Designing a nanobody against an integrase SAM-like domain

This site asks a binder to satisfy several kinds of chemistry at once. It combines strand backbone that can make hydrogen bonds, helices bearing aromatic and amide side chains, and a loop with a positively charged arginine. The target is an integrase SAM-like N-terminal domain-containing protein from Chloroflexota, possibly just one domain of it.

Target sequence: MLYHQVVRPNRKMQNEVFCFITALRGNLTPEAVEQYSQQAFEFAKQHKKTSRISTRATAIIAYPLIITESIPPDALKFITKKYKPSHWGSYEFPVVMELSTQKLHFRKSTPIWGAAYYGMIRKQATQYFGIK

Starting nanobody: QVQLQESGGGSVQAGGSLKLSCAASGRTFSDYAMGWFRQAPGQDREFVATISSDGNPYYADSVKGRFTISRDNAKNTGYLQMNSLKPEDTAVYYCAASRFLFNSPEKIYQYWGQGTQVTVSS

Modelled complex:
């Protein structure tokens, strides 16, 4: 089961924003980041409400978020610099929440609207990591 | 890495019950979400049920109300209680585990058991 939230813009442009959240204990690897991000984007494609994505005016925007205690250097470099998925008219913006530093990690060009996620992040971190 | 072994399969008449077990070894089971999948001859592998690392279940529509997924993290074991079995439930059943603790779609399972046969005769 995927956990996500859809946000619609209030302009004549239609963007379907999908927010995905999970957690992983132990060492987060570049492979795990890629796997979750690609599967989240594929889910968003299969569950979009528009029939087609043909222009910038109609886009799927996926924010796959992984909560973890700490991010190893190779996974950090992967998510911030090396992983650059390309999709025609749609966007895949993976994010890692590192609890040990309370930092979000993502590629520099990612348009983050952090306030929308913090409540869900706190709830899931409490539930899966025992943070009080 | 984790290793998974299913048990509890067998033959039963329609309307009967079976309980499958999935024993995990190698790593702490609470570091994983767990799922059950099945594959009938000539068909693609089909999602049956998943349970998050902290015990939140989710079911395929075809088994909802008849099957119950559970886990005992202290024993490193997952379970699938199958009630009101139908001939359509005949398949090889696979236990699977995912490093993603919740929201683990069917294609994000990294570890798989060898499968156990379930046969439901009419």
């Amino acid at each position: 089961m995927l956990y996500h939230q859809v946000v619609r813009p209030n302009r004549k442009m239609q963007n379907e924003v999908f927010c995905f959240i999970t957690a992983l204990r132990g060492n987060l690897t570049p492979e795990a980041v890629e796997q979750y991000s690609q599967q989240a984007f594929e889910f968003a494609k299969q569950h979009k409400k528009t029939s087609r994505i043909s222009t910038r005016a109609t886009a799927i925007i996926a924010y796959p978020l992984i909560i973890t205690e700490s991010i190893p250097p190779d996974a950090l470099k992967f998510i911030t610099k090396k992983y650059k998925p390309s999709h025609w008219g749609s966007y895949e913006f993976p994010v890692v929440m590192e609890l040990s530093t309370q930092k979000l990690h993502f590629r520099k060009s990612t348009p983050i609207w952090g306030a929308a996620y913090y409540g869900m992040i706190r709830k899931q971190a409490t539930q899966y990591f025992g943070i009080k | 890495q984790v290793q998974l072994q299913e048990s509890g399969g067998g033959s039963v008449q329609a309307g009967g019950s079976l309980k499958l077990s999935c024993a995990a070894s190698g790593r702490t089971f609470s570091d994983y979400a767990m799922g059950w999948f099945r594959q009938a001859p000539g068909q693609d592998r089909e999602f049956v049920a998943t349970i998050s690392s902290d015990g939140n279940p989710y079911y395929a529509d075809s088994v909802k109300g008849r099957f119950t997924i559970s886990r005992d993290n202290a024993k490193n074991t997952g379970y699938l209680q199958m009630n009101s079995l139908k001939p359509e439930d005949t398949a090889v059943y696979y236990c699977a585990a995912s490093r993603f603790l919740f929201n683990s779609p069917e294609k994000i399972y990294q570890y798989w058991g060898q499968g156990t046969q379930v046969t439901v005769s009419s």

Nothing here is measured in a lab: the structures are predicted, and each outcome is the model's judgment of the interface. Numbering runs sequentially along each chain, not by an antibody scheme. Substitutions are always in the nanobody, and each trial is compared with the reference, the best design so far.

What do R99G and L101V do to the starting design? In the CDR3 loop, R99 lies against target L24 and hydrogen-bonds to the N27 backbone. L101 pairs backbones with target A23 and touches R25 and Y128. Together the substitutions are predicted to be very damaging, and the model cannot place the variant reliably. Glycine removes a side chain and loosens the loop while valine shortens the reach, so either could be responsible.

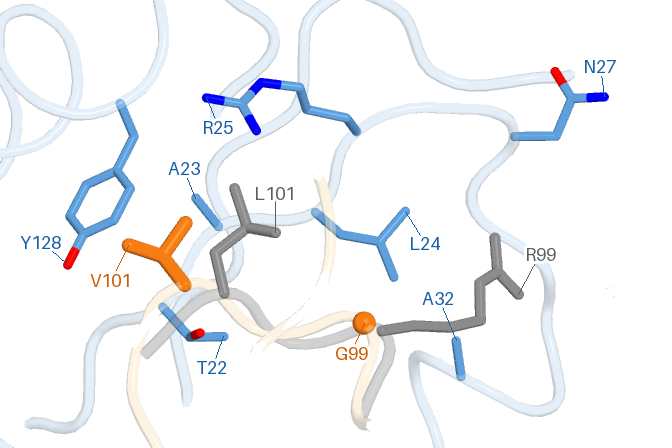
R99G and L101V near target A23, L24, R25 and N27, with old side chains gray, new ones orange and target residues blue. Throughout, dashed lines are the polar contacts of just the one model drawn; a bond that most other predictions lack is treated as absent in the text.

How do N103D and I108L fare? N103 touches target L2 and hydrogen-bonds to the I21 backbone, while I108 rests on target Y36 and Q39. The variant is much less likely to bind, by the model, and has no dependable pose. Leucine is a conservative replacement, whereas aspartate adds charge and cannot donate a side-chain hydrogen bond, making it the likelier cause.

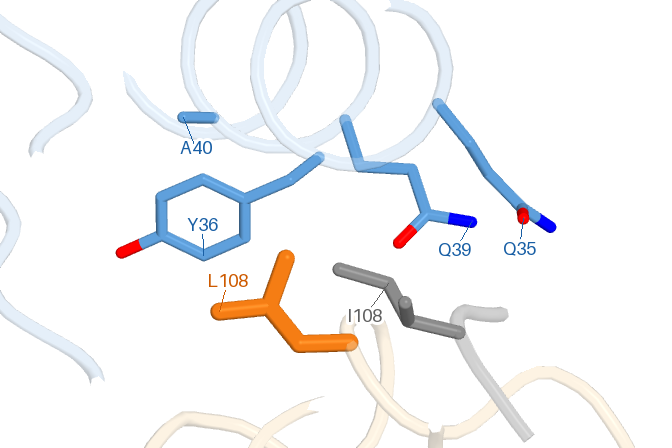
I108L beside target Q35, Y36, Q39 and A40.

What follows from L101F, N103G and Q110D? L101 sits at target A23, N103 bonds to the I21 backbone, and Q110 hydrogen-bonds to target Q35. The set is predicted to be severely harmful. No trustworthy complex emerges, perhaps because CDR3 loses polar contacts while taking on a bulky ring.

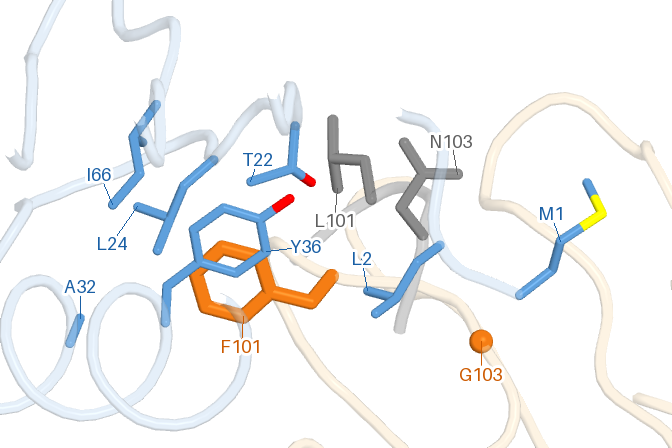
L101F and N103G with target M1, L2, T22, L24 and Y36.

What about N56S, E106P and I108L? N56, in CDR2, only grazes target Q127 and Y128, E106 has no consistent partner, and I108 rests on Y36 and Q39. This variant is predicted to bind better and becomes the reference. L108 keeps those helix contacts and adds target Q35, although nanobody Q110 loses its bond to that residue. S56 just brushes Q127, and P106 makes no lasting contact. Leucine may fit the helix better, or proline may steady the loop. The recurrence of I108L also strengthens the suspicion against N103D.

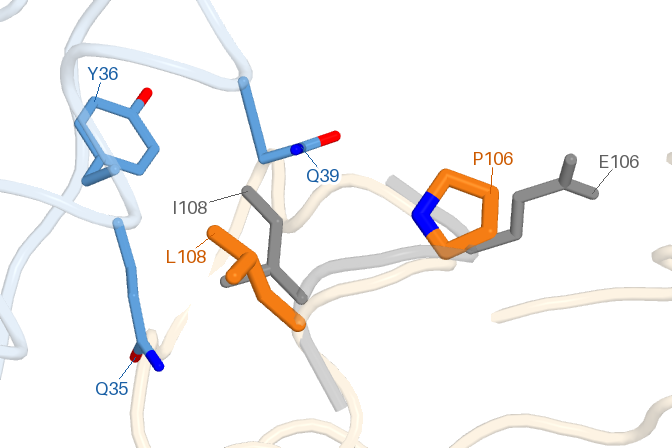
I108L and E106P, with target Q35, Y36 and Q39.

How does the new reference respond to S30I, D54T and L101V? The backbone of S30, in CDR1, hydrogen-bonds to target R25. D54 bonds to target Q127 and Y128, and L101 still pairs with A23. Predicted binding is far worse, with no reliable placement. Valine at 101 again accompanies a steep drop, but the loss of the aspartate could matter as much.

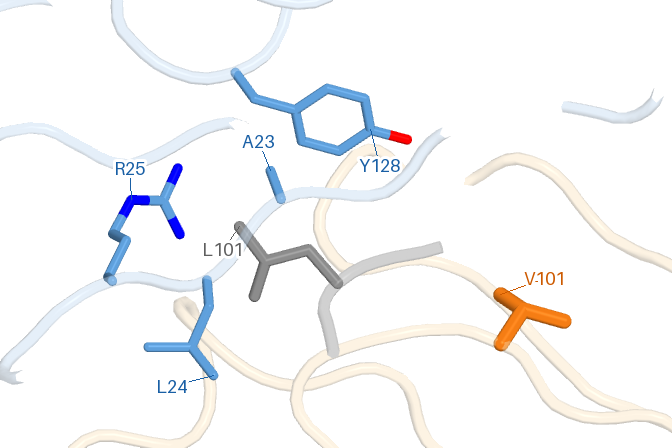
L101V near target A23, L24, R25 and Y128.

What happens with S52Y and S56F? S52 hydrogen-bonds to target Y128, and S56 lightly touches Q127. The model makes this variant much less likely to bind and settles on no pose. Putting large rings in place of small serines may crowd CDR2 against the target.

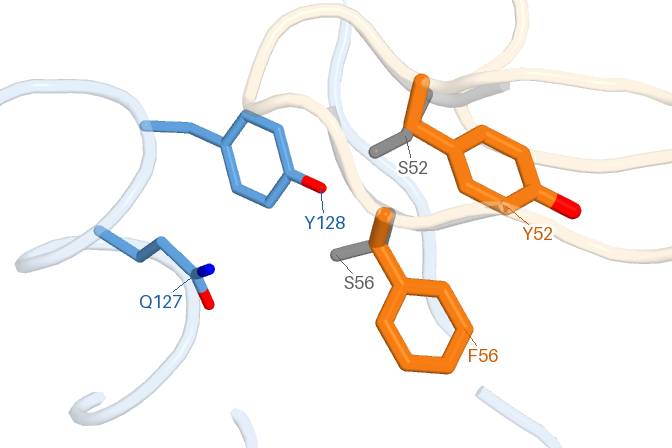
S52Y and S56F beside target Q127 and Y128.

What is the effect of S52L, S53Q and D54K? S52 bonds to target Y128, S53 skims R25 and Y128, and D54 bonds to Q127 and Y128. The combination is predicted to be highly damaging and leaves the binding position uncertain. Leucine lacks the serine hydroxyl, and lysine reverses the charge in a loop near target R25, both plausible costs.

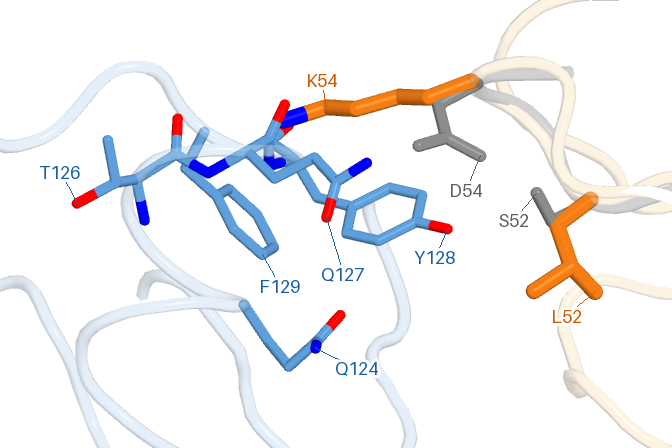
S52L and D54K with target Q124, Q127 and Y128.

How do S53N, D54L and R99P compare? S53 is at the fringe of the interface, D54 holds target Q127 and Y128, and R99 meets L24 and N27. They are predicted to be very harmful, yielding no convincing complex. Leucine cannot reproduce the aspartate's hydrogen bonds, and proline may distort CDR3.

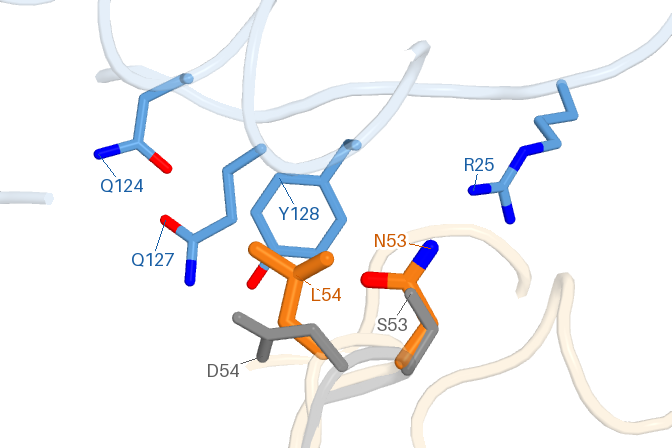
S53N and D54L near target R25, Q127 and Y128.

Where do S53L and R99Y lead? S53 makes only glancing contact with target R25 and Y128, while R99 lies along L24 and bonds to the N27 backbone. The variant is predicted to bind far worse, and its pose is unresolved. A rigid ring may be a poor stand-in for flexible arginine, though the leucine could also contribute.

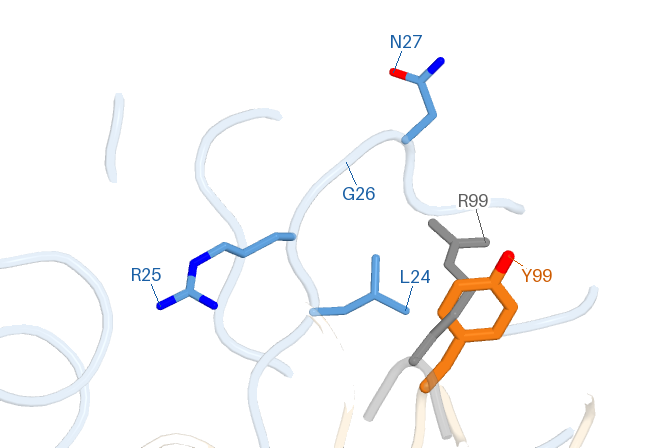
R99Y beside target L24, R25, G26 and N27.

What comes of S53T and P105F? S53 again offers little contact, and P105 sits against target Y36 and Q39. The pair is predicted to be advantageous and is carried forward. F105 keeps the proline's partners and also reaches target F20, A40 and F43, while T53 only grazes R25. Filling this largely hydrophobic patch is the likely benefit, although it is not tested alone.

The rest of the interface shifts too. Nanobody L101 gains a backbone bond to target T22 and contact with F129, and nanobody F102 pairs backbones with target M1. Nanobody S30 and D31 lose their hydrogen bond and salt bridge, respectively, to R25, and S52 releases Y128.

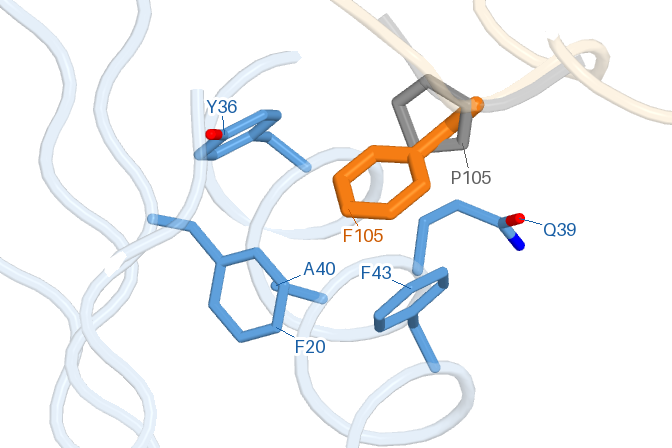
P105F among target F20, Y36, Q39, A40 and F43.

What do T53Q, F100L and L101E bring? T53 brushes target R25, and F100 contacts T22, L24, A32 and Y36. L101 makes backbone bonds with target T22 and A23 and touches F129. By the model, this variant is more likely to bind, so it becomes the reference.

E101 preserves the backbone bonds and forms a salt bridge with target R25, as nanobody D54 now does too. S56 comes to rest on target Y128. Meanwhile L100 retains only L24, Q53 has no stable partner, and contact with F129 is lost. Pairing the arginine with acidic side chains plausibly outweighs the reduced hydrophobic contact.

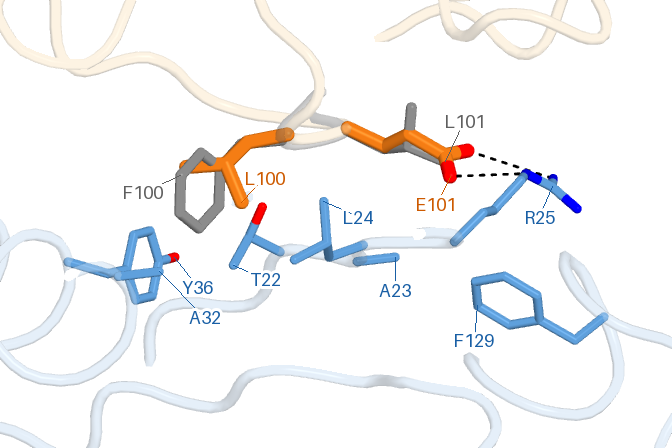
F100L and L101E with target T22, A23, L24, R25 and Y36.

How do D54Y and R99W affect this reference? D54 now forms a salt bridge with target R25, and R99 only skims A23 and L24. The substitutions are predicted to be strongly damaging, with no credible pose. Tyrosine gives up the charge pair, and tryptophan may be awkward for the loop to accommodate.

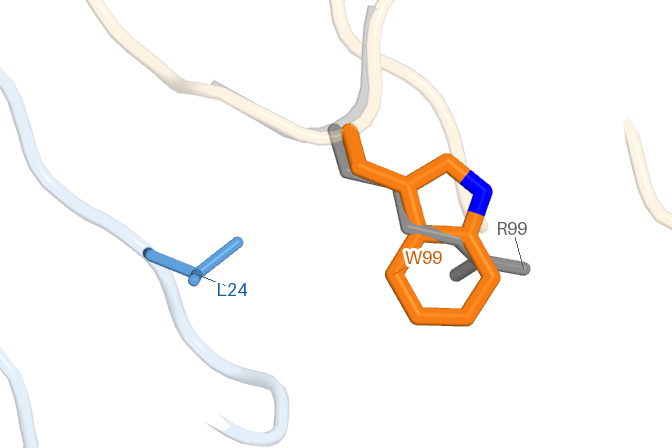
R99W next to target L24.

What results from F102Y and F105E? F102 pairs backbones with target M1 and leans on M1 and Y128, while F105 fills the patch around F20, Y36 and F43. The variant is far less likely to bind, by the model, which finds no firm placement. Burying a carboxylate among aromatic rings is probably costly, and the added hydroxyl at 102 may be as well.

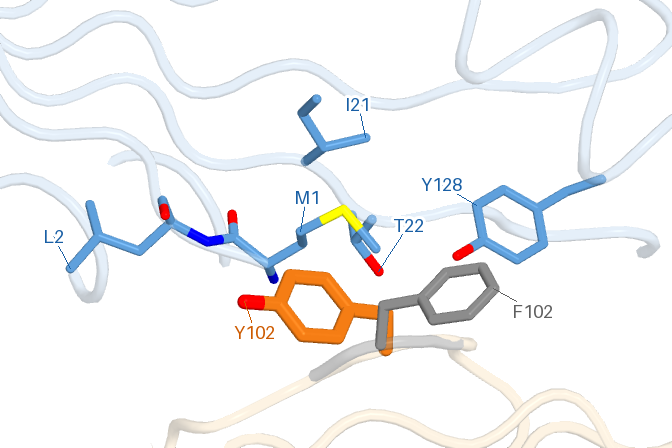
F102Y near target M1, L2, I21, T22 and Y128.

What happens under F105I and L108D? F105 occupies the aromatic patch, and L108 lies beside it on target Q35, Y36 and Q39. Binding is predicted to be much worse, and no reliable complex forms. Isoleucine offers less surface than a ring and aspartate replaces a nonpolar contact with charge, so the hold on this helix probably weakens.

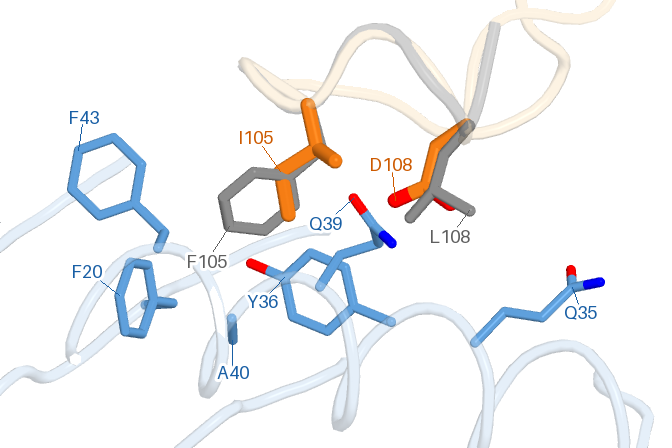
F105I and L108D with target F20, Q35, Y36, Q39 and F43.

How do E101F and F102Y turn out? E101 makes backbone bonds to target T22 and A23 and a salt bridge to R25, while F102 contacts M1 and Y128. The pair is predicted to be very harmful, leaving the pose in doubt. Phenylalanine cannot keep the salt bridge, but F102Y appears in an earlier steep drop too, so the cause remains open.

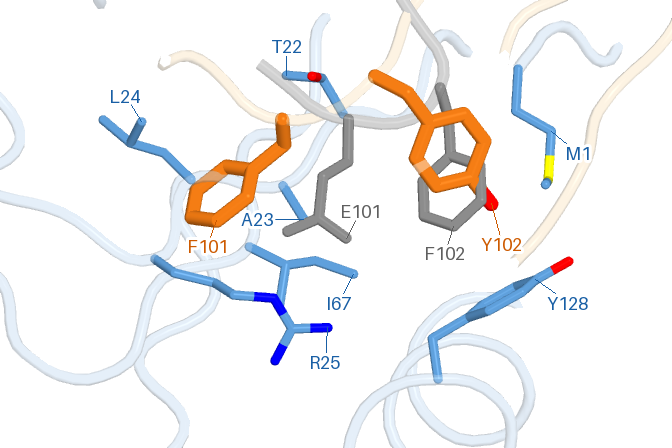
E101F and F102Y near target M1, T22, A23, R25 and Y128.

The best design overall is the reference produced by T53Q, F100L and L101E. It differs from the start by S53Q, N56S, F100L, L101E, P105F, E106P and I108L. It is predicted to bind far better than the start, with a confidently modelled interface.

Final nanobody: QVQLQESGGGSVQAGGSLKLSCAASGRTFSDYAMGWFRQAPGQDREFVATISQDGSPYYADSVKGRFTISRDNAKNTGYLQMNSLKPEDTAVYYCAASRLEFNSFPKLYQYWGQGTQVTVSS

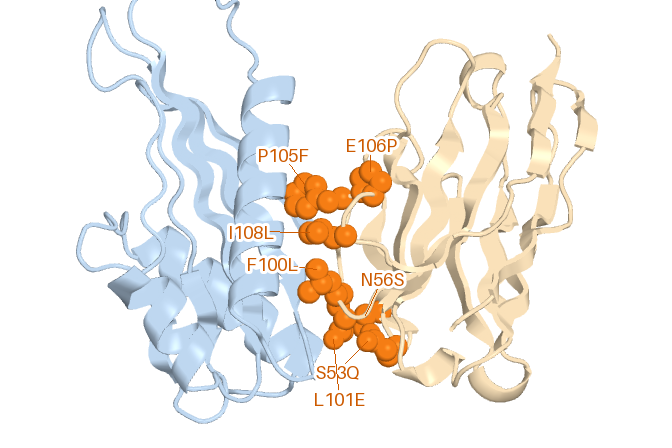
The whole final complex, with the target pale blue, the nanobody pale orange and side chains that differ from the start as orange spheres.

For this target, the predictions favor an aromatic ring at nanobody position 105, against target F20, Y36, A40 and F43, with leucine at 108 along the same helix. They favor acidic side chains at 54 and 101 for target R25, and a CDR3 backbone that bonds to target T22 and A23 through 101 and to M1 through 102. Phenylalanine at 102 and a small serine at 56 meet target Y128. Nanobody L100 covers target L24, K107 touches Q39, and Y58 contacts M1 and the L2 backbone.

The predictions disfavor charge at 105 or 108, bulk at 52 or 56, valine or phenylalanine at 101, tyrosine at 102, and the tested replacements of D54, R99 and N103. Every trial combines substitutions, so these preferences describe patterns rather than isolated effects.